# Fitting an antibody to an acidic face of an HMA domain

How do you hold on to a surface that mixes carboxylates with exposed hydrophobic side chains? Cover the hydrophobic patches and you risk burying a charge without a partner. That is the problem posed by our target, an HMA domain-containing protein from Bacteroidota, and our binder is an antibody Fv.

The target sequence: MTPIIEIFQTNVDSESIAQTILTEINNLFPELVVNFDLEDCDRILRLVTPSYDFVPKVSAILVDSGYQCEVLPDDISY

The starting Fv: VH: EVQLVQSGAEVKKPGASVKVSCKASGYTSDRDVMYWVRQAPGQGLEWIGEIVLYNGYTNFNEKFKSRATLTVDTSTSTAYLELSSLRSEDTAVYYCARGYGFEYWGQGTLVTVSS VL: DIQMTQSPSSLSASVGDRVTITCKASQNVGNMLAWFQQKPGKAPKGLIYSATSLQSGVPSRFSGSGSGTDFTLTISSLQPEDFATYYCQQSRELPITFGQGTKVEIK

The predicted pose of the binder on its target:
Amino acid sequence: MTPIIEIFQTNVDSESIAQTILTEINNLFPELVVNFDLEDCDRILRLVTPSYDFVPKVSAILVDSGYQCEVLPDDISY
Amino acid sequence: EVQLVQSGAEVKKPGASVKVSCKASGYTSDRDVMYWVRQAPGQGLEWIGEIVLYNGYTNFNEKFKSRATLTVDTSTSTAYLELSSLRSEDTAVYYCARGYGFEYWGQGTLVTVSS
Amino acid sequence: DIQMTQSPSSLSASVGDRVTITCKASQNVGNMLAWFQQKPGKAPKGLIYSATSLQSGVPSRFSGSGSGTDFTLTISSLQPEDFATYYCQQSRELPITFGQGTKVEIK
């Protein structure tokens, strides 16, 4: 499978919270490569994944912890 | 604001290895990723791979995966690219880059591979 | 791998001209498309990310448009400092790939 990149807009604004989230994702899904860019105004979470099936699972981790997490608007309409 | 400063130019023989460093300064986060890109003389840009700084997880262009090693030293905010079994076609400027959309780039490191 | 094809490979233009560069992806990349400027002997500089968003400090005469497979970088009024080579890049899937470049020269 060709790895894909998915970008999430979040409201995570703390390095310590970001690390906690990354640790949980890595523990649950060791095949994923994830990072934050908190300097970006969208507080980007970047996901490299072998399957789109992981996308809702990753977003659920943030949402269940009380944070916003939406796929950055990626209009694939064409 | 991030600044990326790379190690100096290298001249190598075929079959040798080279290790390029990229030191970050300014605001930096270990939760981010460092990209590596190269450019052969007169040619376009080629992505080599990337490393997530806090845990060392990597993704590689399959073209380089058998010969490239990416590492990070978080205590010095320095990332490293090592490329082994060098060939003349590996002659290029090697760049590190960082930030969403590859916002920040190092100044480049010329690696020349010749007999 | 997703191939990125730029057109034209080079162009000659005068200061003040409107310049248009296109980039075509071999597969749908959504809006995960960036544009870079590179001057001889220098590192690339980011111009546009997410197909249409200006990087910080980039003059407003630069704009990006398109989504999916067909993308355009436009310079509304070419300035002397804009003579350079321009690259597009997709980051939808690995490996991340760049277009072959478009050289913009003085007419």
């Amino acid at each position: 499978m060709t790895p894909i990149i998915e970008i999430f807009q979040t409201n995570v604004d703390s390095e310590s919270i970001a690390q906690t989230i990354l640790t949980e994702i890595n523990n649950l899904f060791p095949e994923l490569v994830v990072n934050f860019d908190l300097e970006d105004c969208d507080r980007i979470l970047r996901l490299v994944t072998p399957s789109y099936d992981f996308v809702p699972k990753v977003s659920a981790i943030l949402v269940d912890s009380g944070y916003q997490c939406e796929v950055l608007p990626d209009d694939i309409s064409y | 604001e991030v600044q990326l400063v790379q190690s100096g130019a290298e001249v190598k023989k075929p079959g040798a290895s080279v290790k390029v460093s990229c030191k970050a300064s300014g605001y930096t986060s270990d939760r981010d990723v460092m990209y590596w890109v190269r450019q052969a003389p007169g040619q376009g840009l080629e992505w080599i791979g990337e490393i997530v700084l806090y845990n060392g997880y990597t993704n590689f262009n399959e073209k380089f995966k058998s010969r490239a090693t990416l590492t990070v030293d978080t205590s010095t905010s320095t990332a490293y690219l090592e490329l082994s079994s060098l060939r003349s076609e590996d002659t290029a400027v090697y760049y590190c880059a960082r930030g969403y959309g590859f916002e920040y780039w190092g100044q480049g490191t010329l690696v020349t591979v010749s007999s | 791998d997703i191939q990125m094809t730029q057109s034209p490979s080079s162009l000659s233009a005068s200061v003040g001209d409107r310049v248009t560069i296109t980039c075509k992806a071999s597969q749908n990349v959504g809006n995960m498309l960036a544009w870079f400027q590179q001057k001889p002997g220098k590192a690339p500089k980011g111009l546009i990310y997410s197909a249409t968003s200006l990087q910080s400090g980039v003059p407003s005469r630069f704009s990006g448009s398109g989504s999916g497979t067909d993308f355009t970088l436009t310079i509304s009024s070419l300035q002397p400092e804009d003579f350079a080579t321009y690259y597009c890049q997709q980051s939808r899937e690995l490996p991340i790939t760049f277009g072959q470049g478009t050289k913009v020269e003085i007419k």

Every structure and every effect on binding here is computed, not measured. Numbering runs sequentially along each chain, rather than by an antibody scheme. Binder residues carry VH or VL, and unlabelled residues belong to the target. Each mutant is made from, and compared with, the best design so far, which we call the template.

## 1. VH N59R + VL L94V

With VH N59R + VL L94V, predicted binding goes down sharply. In the template, VL L94 in CDR-L3 makes a backbone hydrogen bond with P3 and rests against P3, I5 and V48, while VH N59 in CDR-H2 only grazes V33 and V48. The mutant has no reliable pose. Valine may be too short for that hydrophobic patch, or arginine may be unwelcome near R46.

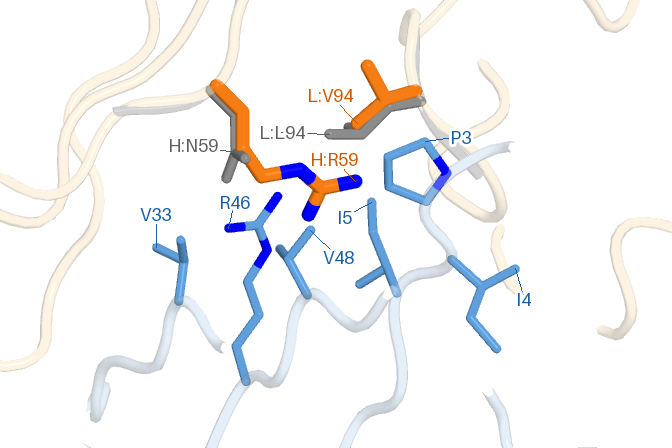
VL L94V and VH N59R are laid onto the template's pose near P3, I5, V33 and V48, with old side chains gray, new ones orange and target residues blue. The close-ups each come from a single predicted structure, whose polar contacts are dashed; the text counts only contacts that most of the models share.

## 2. VH R31I + VH V33S + VH Y54F

VH R31I + VH V33S + VH Y54F on the target: a predicted improvement. In CDR-H1, VH I31 gives up arginine's salt bridge to E15 and hydrogen bond to Q19. It keeps the backbone bond with F36 and extends its packing to A18, F36 and L38, suggesting that this spot beside the helix suits a compact hydrocarbon.

VH S33 adds a hydrogen bond to N35. In CDR-H2, VH F54 stays against Q19 but loses tyrosine's bond to N26, which VH N55 now supplies. We cannot divide the credit, and all three mutations enter the template.

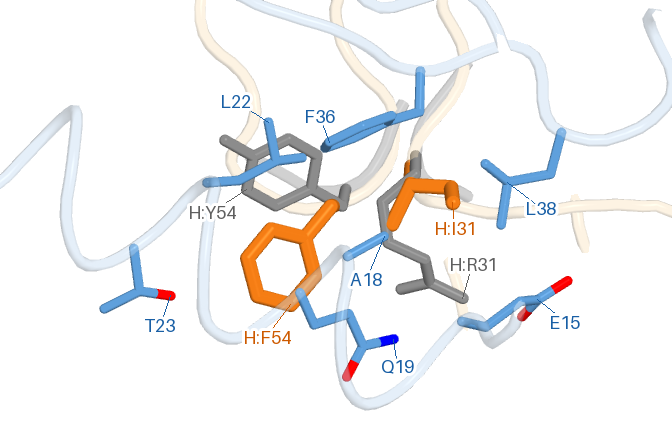
VH R31I and VH Y54F are shown with E15, A18, Q19, L22, F36 and L38.

## 3. VH Y27K + VL L94F

This mutant's predicted affinity sinks far below the template's. VH Y27 in CDR-H1 hydrogen-bonds to E15 and lies against E39, whereas lysine, despite its charge, hardly reaches E39. VL F94 keeps leucine's hydrophobic partners but loses the backbone bond with P3. VH contacts with R46, Q19 and N26 also disappear, so the larger ring may be displacing the Fv.

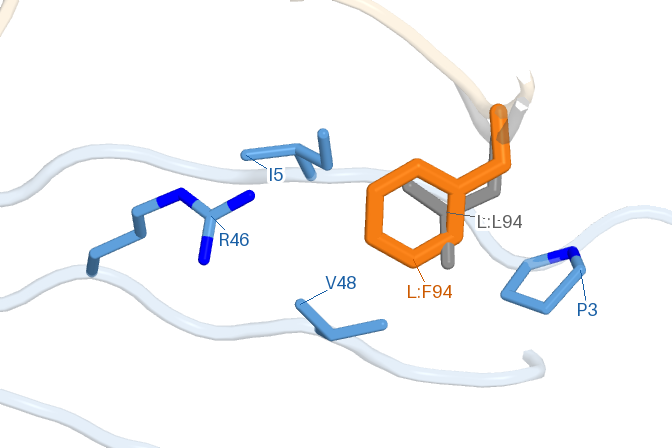
VL L94F is shown with P3, I5, R46 and V48.

## 4. VH Y27H + VH S33R

Once VH Y27H + VH S33R is made, the Fv is expected to grip much more loosely, and the model cannot place it with confidence. VH Y27's contacts with E15 and E39 are at stake, as is VH S33's bond to N35. Serine sits close against the target's strand, where a long cation near R46 would plausibly fit badly.

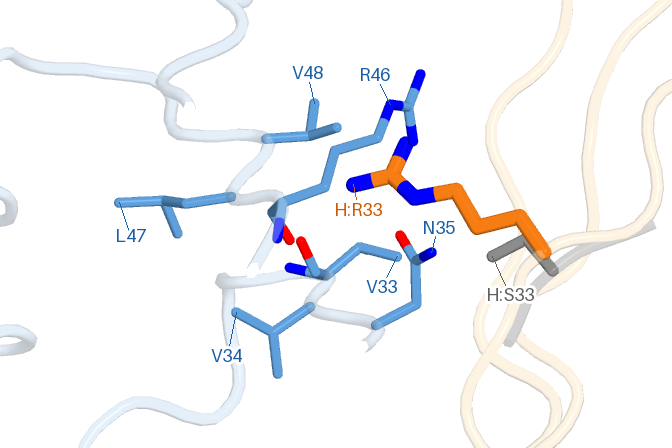
VH S33R is laid onto the template's pose beside V33, N35 and R46.

## 5. VH I31Y + VH E50W

With VH I31Y + VH E50W, computed binding falls steeply, and no dependable pose remains. Tyrosine may be too bulky for the space that VH I31 fills among A18, L22 and F36. Tryptophan removes the salt bridge between VH E50, in CDR-H2, and R46. Either could account for the loss.

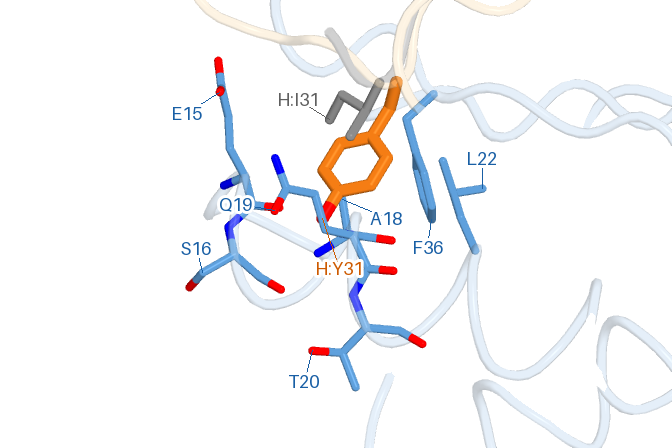
VH I31Y is laid onto the template's pose among E15, A18, Q19, L22 and F36.

## 6. VH F54I + VL I96V

VH F54I + VL I96V on the target: a large predicted impairment. In the template, the VH F54 ring lies on Q19, and VL I96 in CDR-L3 meets I5. Both replacements stay hydrophobic, yet no convincing complex emerges. Shape and reach may matter as much as hydrophobicity at one or both sites.

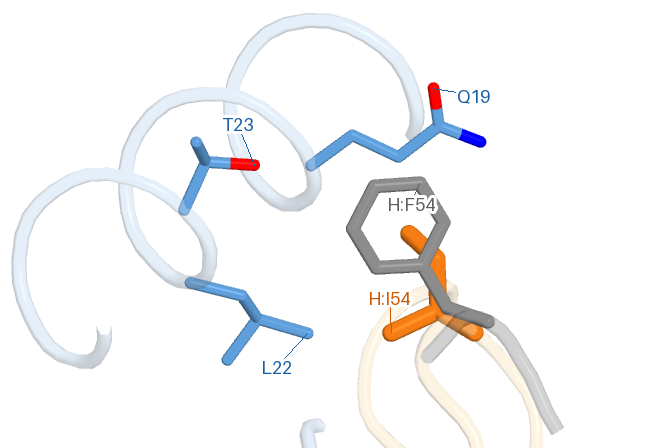
VH F54I is laid onto the template's pose near Q19, L22 and T23.

## 7. VL E93D + VL I96T

Here the modelled affinity drops well below the template's, and the pose is uncertain. VL E93 in CDR-L3 packs against T2 and I4, and aspartate would pull its charge closer to the backbone. Threonine offers I5 a smaller, more polar partner than VL I96 does. Both changes probably thin the cover over the target's first strand.

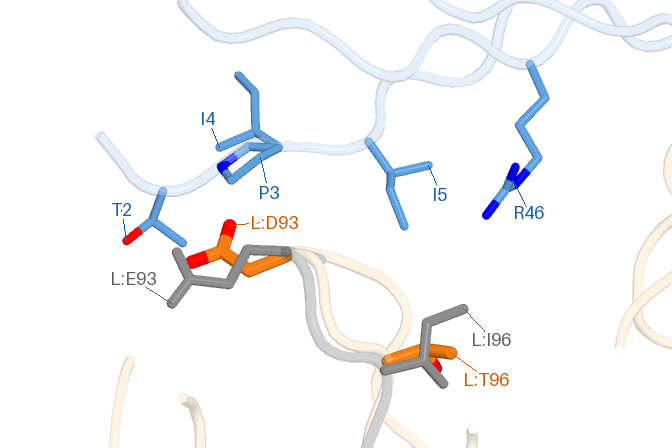
VL E93D and VL I96T are laid onto the template's pose beside T2, P3, I4 and I5.

## 8. VH E50Q + VH F54Y

Make VH E50Q + VH F54Y, and the predicted grip is far looser, with no trustworthy pose. Tyrosine at VH 54 already lies against Q19 and L22 in the starting design, so suspicion falls mainly on VH Q50. Glutamine has roughly glutamate's shape but cannot form its salt bridge with R46.

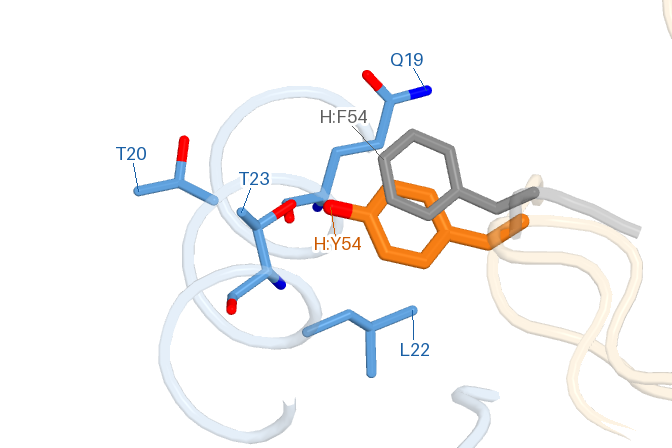
VH F54Y is laid onto the template's pose next to Q19, L22 and T23.

## 9. VH N55E + VL R92Q

With VH N55E + VL R92Q, binding is predicted to go down a long way. In this template, VH N55 hydrogen-bonds to N26. VL R92 in CDR-L3 pairs its backbone with I5, bonds to Y52 and lies along Y52 and I76. The mutant finds no secure pose. Both mutations make the Fv more negative, which an acidic target may resist.

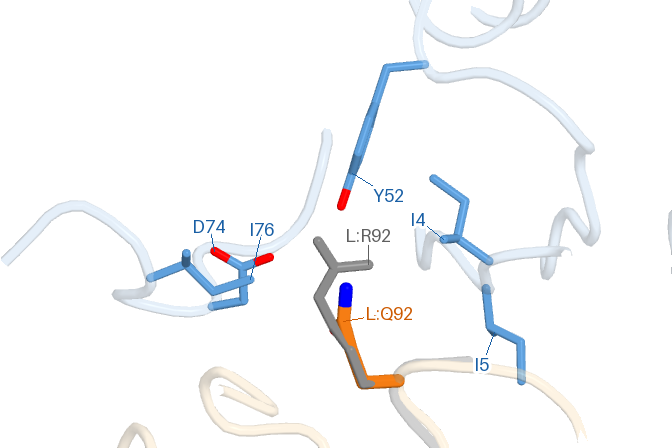
VL R92Q is laid onto the template's pose near I5, Y52, D74 and I76.

## 10. VH Y100W + VL E93N

VH Y100W + VL E93N on the target: a computed improvement. In CDR-H3, tryptophan keeps tyrosine's packing on I7, D37 and I44 and its backbone bond to D37, then adds packing and a hydrogen bond with D40. An indole, with a broad face and an NH donor, seems well suited to hydrophobic residues edged by acids.

VL N93 gives up contact with I4 but sheds a negative charge and bonds to the P3 backbone. Elsewhere, VH Y104 gains a bond to E39. Either mutation may drive the gain, and both join the template.

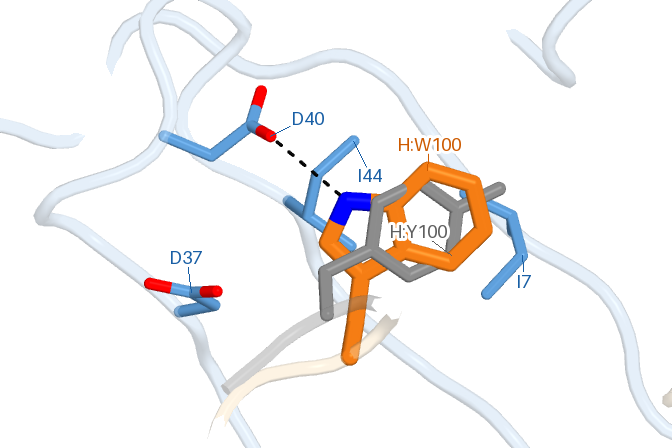
VH Y100W is shown with I7, D37, D40 and I44.

## 11. VH G101Y + VL M32Y

This mutant's predicted affinity stays about level with the template's. In CDR-L1, VL Y32 keeps methionine's packing on I5 and I7, adds E6 and bonds to the I7 backbone. VH Y101 in CDR-H3 merely brushes D40, where glycine has no steady partner. VH Y27 loses its bond to E15, perhaps offsetting the gains. We keep the template.

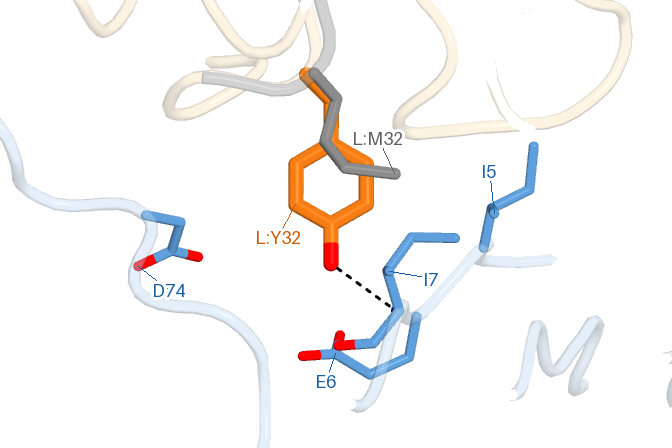
VL M32Y is shown with I5, E6, I7 and D74.

## 12. VH E50Y + VH N55S + VL G30R

Once these three mutations are made, the Fv is expected to hold far more weakly, and its placement is unresolved. VH N55 and VL G30, in CDR-L1, only skim N26 and D74 respectively in this template. VH E50 has more to lose in its salt bridge to R46. Every mutant replacing that glutamate has fared badly, though none changes it alone.

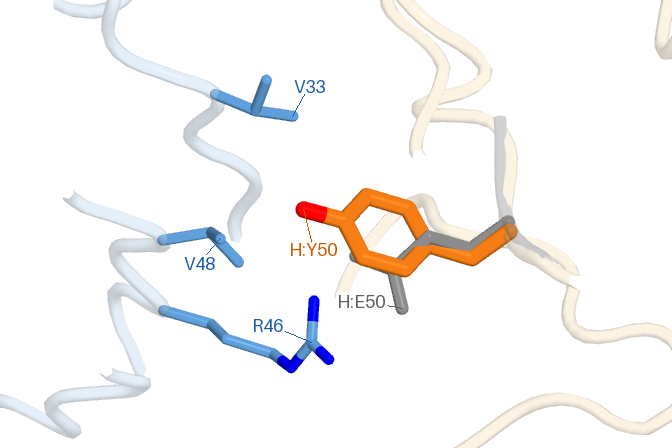
VH E50Y is laid onto the template's pose by V33, R46 and V48.

## 13. VH Y27H + VH S29R

With VH Y27H + VH S29R, predicted binding stays roughly put. In CDR-H1, VH R29 trades serine's hydrogen bond to E15 for packing on E15 and L38 and a salt bridge to E39. The VH D30 backbone picks up E15, but VH H27 loses that bond and scarcely meets E39, and VH Y104 lets go of E39.

The exchange looks even, and the template stands. Since VH H27 is tolerated here, VH S33R becomes the likelier culprit in mutant 4.

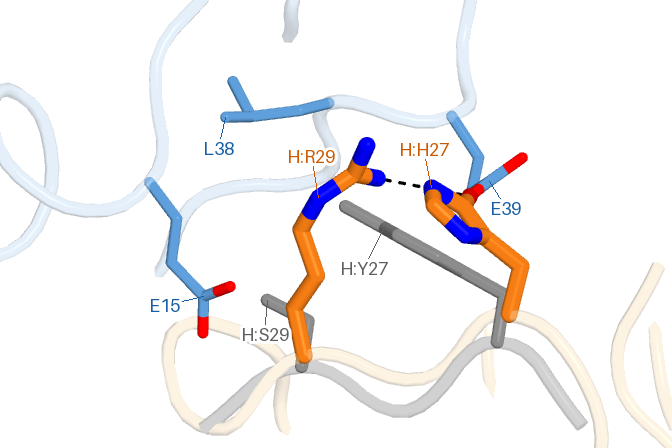
VH S29R and VH Y27H are shown with E15, L38 and E39.

## 14. VH D32Y + VH F54Y + VH W100G

VH D32Y + VH F54Y + VH W100G on the target: a severe predicted impairment. VH Y32 in CDR-H1 removes a like charge near D37 and packs against F36 and D37, which looks helpful. But VH G100 keeps only the backbone bond to D37, giving up all of tryptophan's side-chain contacts.

VH Y54 slips from packing on Q19 and L22 to grazing Q19 and T23, and contacts with E15, N26 and E39 vanish elsewhere. The missing indole is the most plausible cause, though it is not isolated.

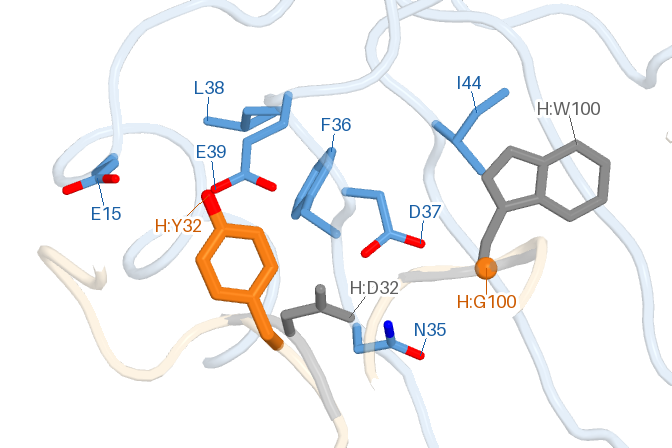
VH W100G and VH D32Y are shown with N35, F36, D37 and I44.

## 15. VH S29F + VL M32Y

The computed affinity of this mutant stays close to the template's. VL Y32 again adds packing on E6 and a bond to the I7 backbone. VH F29 rests against E15 but cannot hydrogen-bond to it as serine does. VH Y27 also loses its bond to E15, while the VH D30 backbone gains one. The changes appear to cancel, and neither mutation is kept.

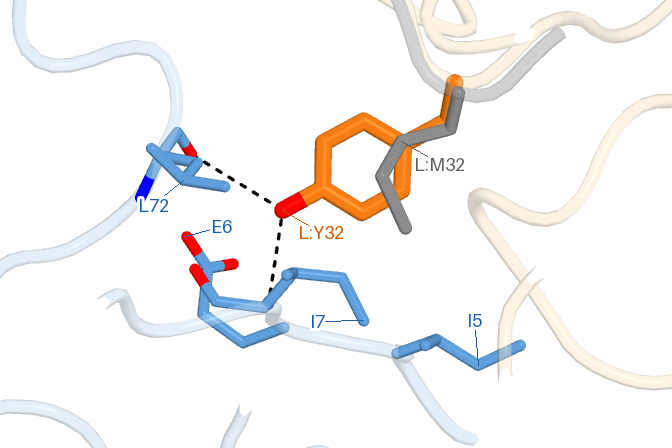
VL M32Y is shown with I5, E6, I7 and L72.

## 16. VH L53P + VL M32Y

Once VH L53P + VL M32Y is made, the Fv is predicted to grip more tightly than the template. VL Y32 packs along I5, E6 and I7 and bonds to the I7 backbone, and this time it also hydrogen-bonds to E6. The VH D30 backbone again replaces VH Y27 in bonding to E15.

Neither leucine nor proline at VH 53 makes steady contact with the target. Proline may stiffen CDR-H2, but the contacts cannot show that. Since VL M32Y brings no net gain in its other pairings, we credit the combination and keep both.

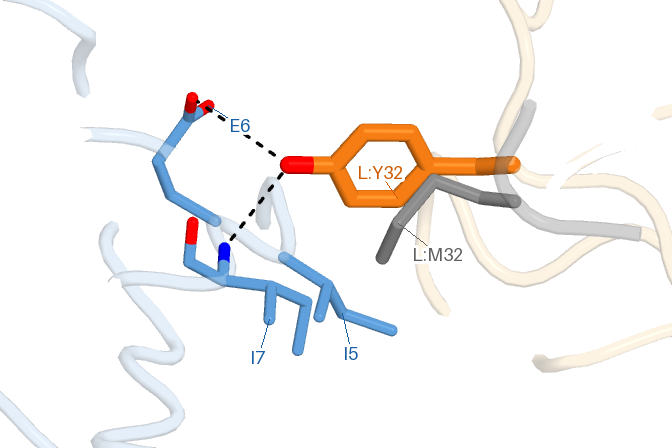
VL M32Y is shown with I5, E6 and I7.

## What this target wants

Mutant 16 is the best design overall, with a confidently modelled interface and predicted binding far better than the starting Fv's. It carries VH R31I + V33S + L53P + Y54F + Y100W and VL M32Y + E93N.

Its sequence: VH: EVQLVQSGAEVKKPGASVKVSCKASGYTSDIDSMYWVRQAPGQGLEWIGEIVPFNGYTNFNEKFKSRATLTVDTSTSTAYLELSSLRSEDTAVYYCARGWGFEYWGQGTLVTVSS VL: DIQMTQSPSSLSASVGDRVTITCKASQNVGNYLAWFQQKPGKAPKGLIYSATSLQSGVPSRFSGSGSGTDFTLTISSLQPEDFATYYCQQSRNLPITFGQGTKVEIK

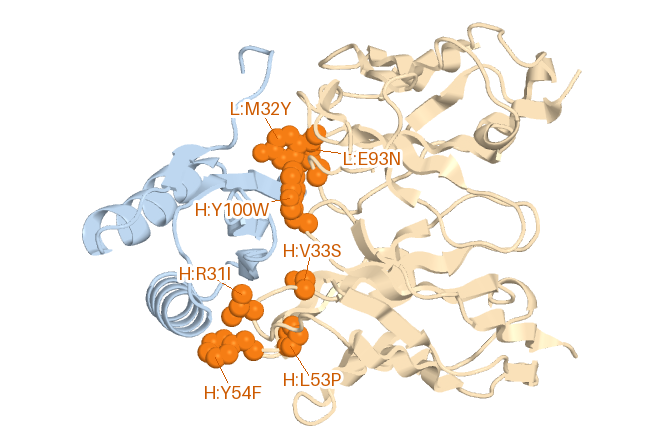
The whole final complex is shown with the target pale blue, the binder pale orange and side chains that differ from the start as orange spheres.

With mutations always made in groups, individual preferences remain inferences. On VH, the predictions favor a compact hydrophobe at 31 against the helix and F36, a small hydrogen-bonding residue at 33 for N35, and glutamate at 50 for R46. They also favor phenylalanine at 54 over Q19 and L22, and tryptophan at 100 spanning I7, I44 and D40.

On VL, they favor following the target's first strand. Arginine at 92 and leucine at 94 pair with the target's backbone, neutral asparagine at 93 bonds to P3, and isoleucine at 96 covers I5. Tyrosine at 32 helps in company with VH P53.

The predictions argue against bulky residues at VH 31 and 33, removing the charge at VH 50 or the ring at VH 100, resizing VL L94 and trimming VL I96. VH 29 is more forgiving. Adding positive charge alone is no recipe here: even on this acidic face, the favored designs combine closely fitted hydrophobic side chains with well-placed hydrogen bonds.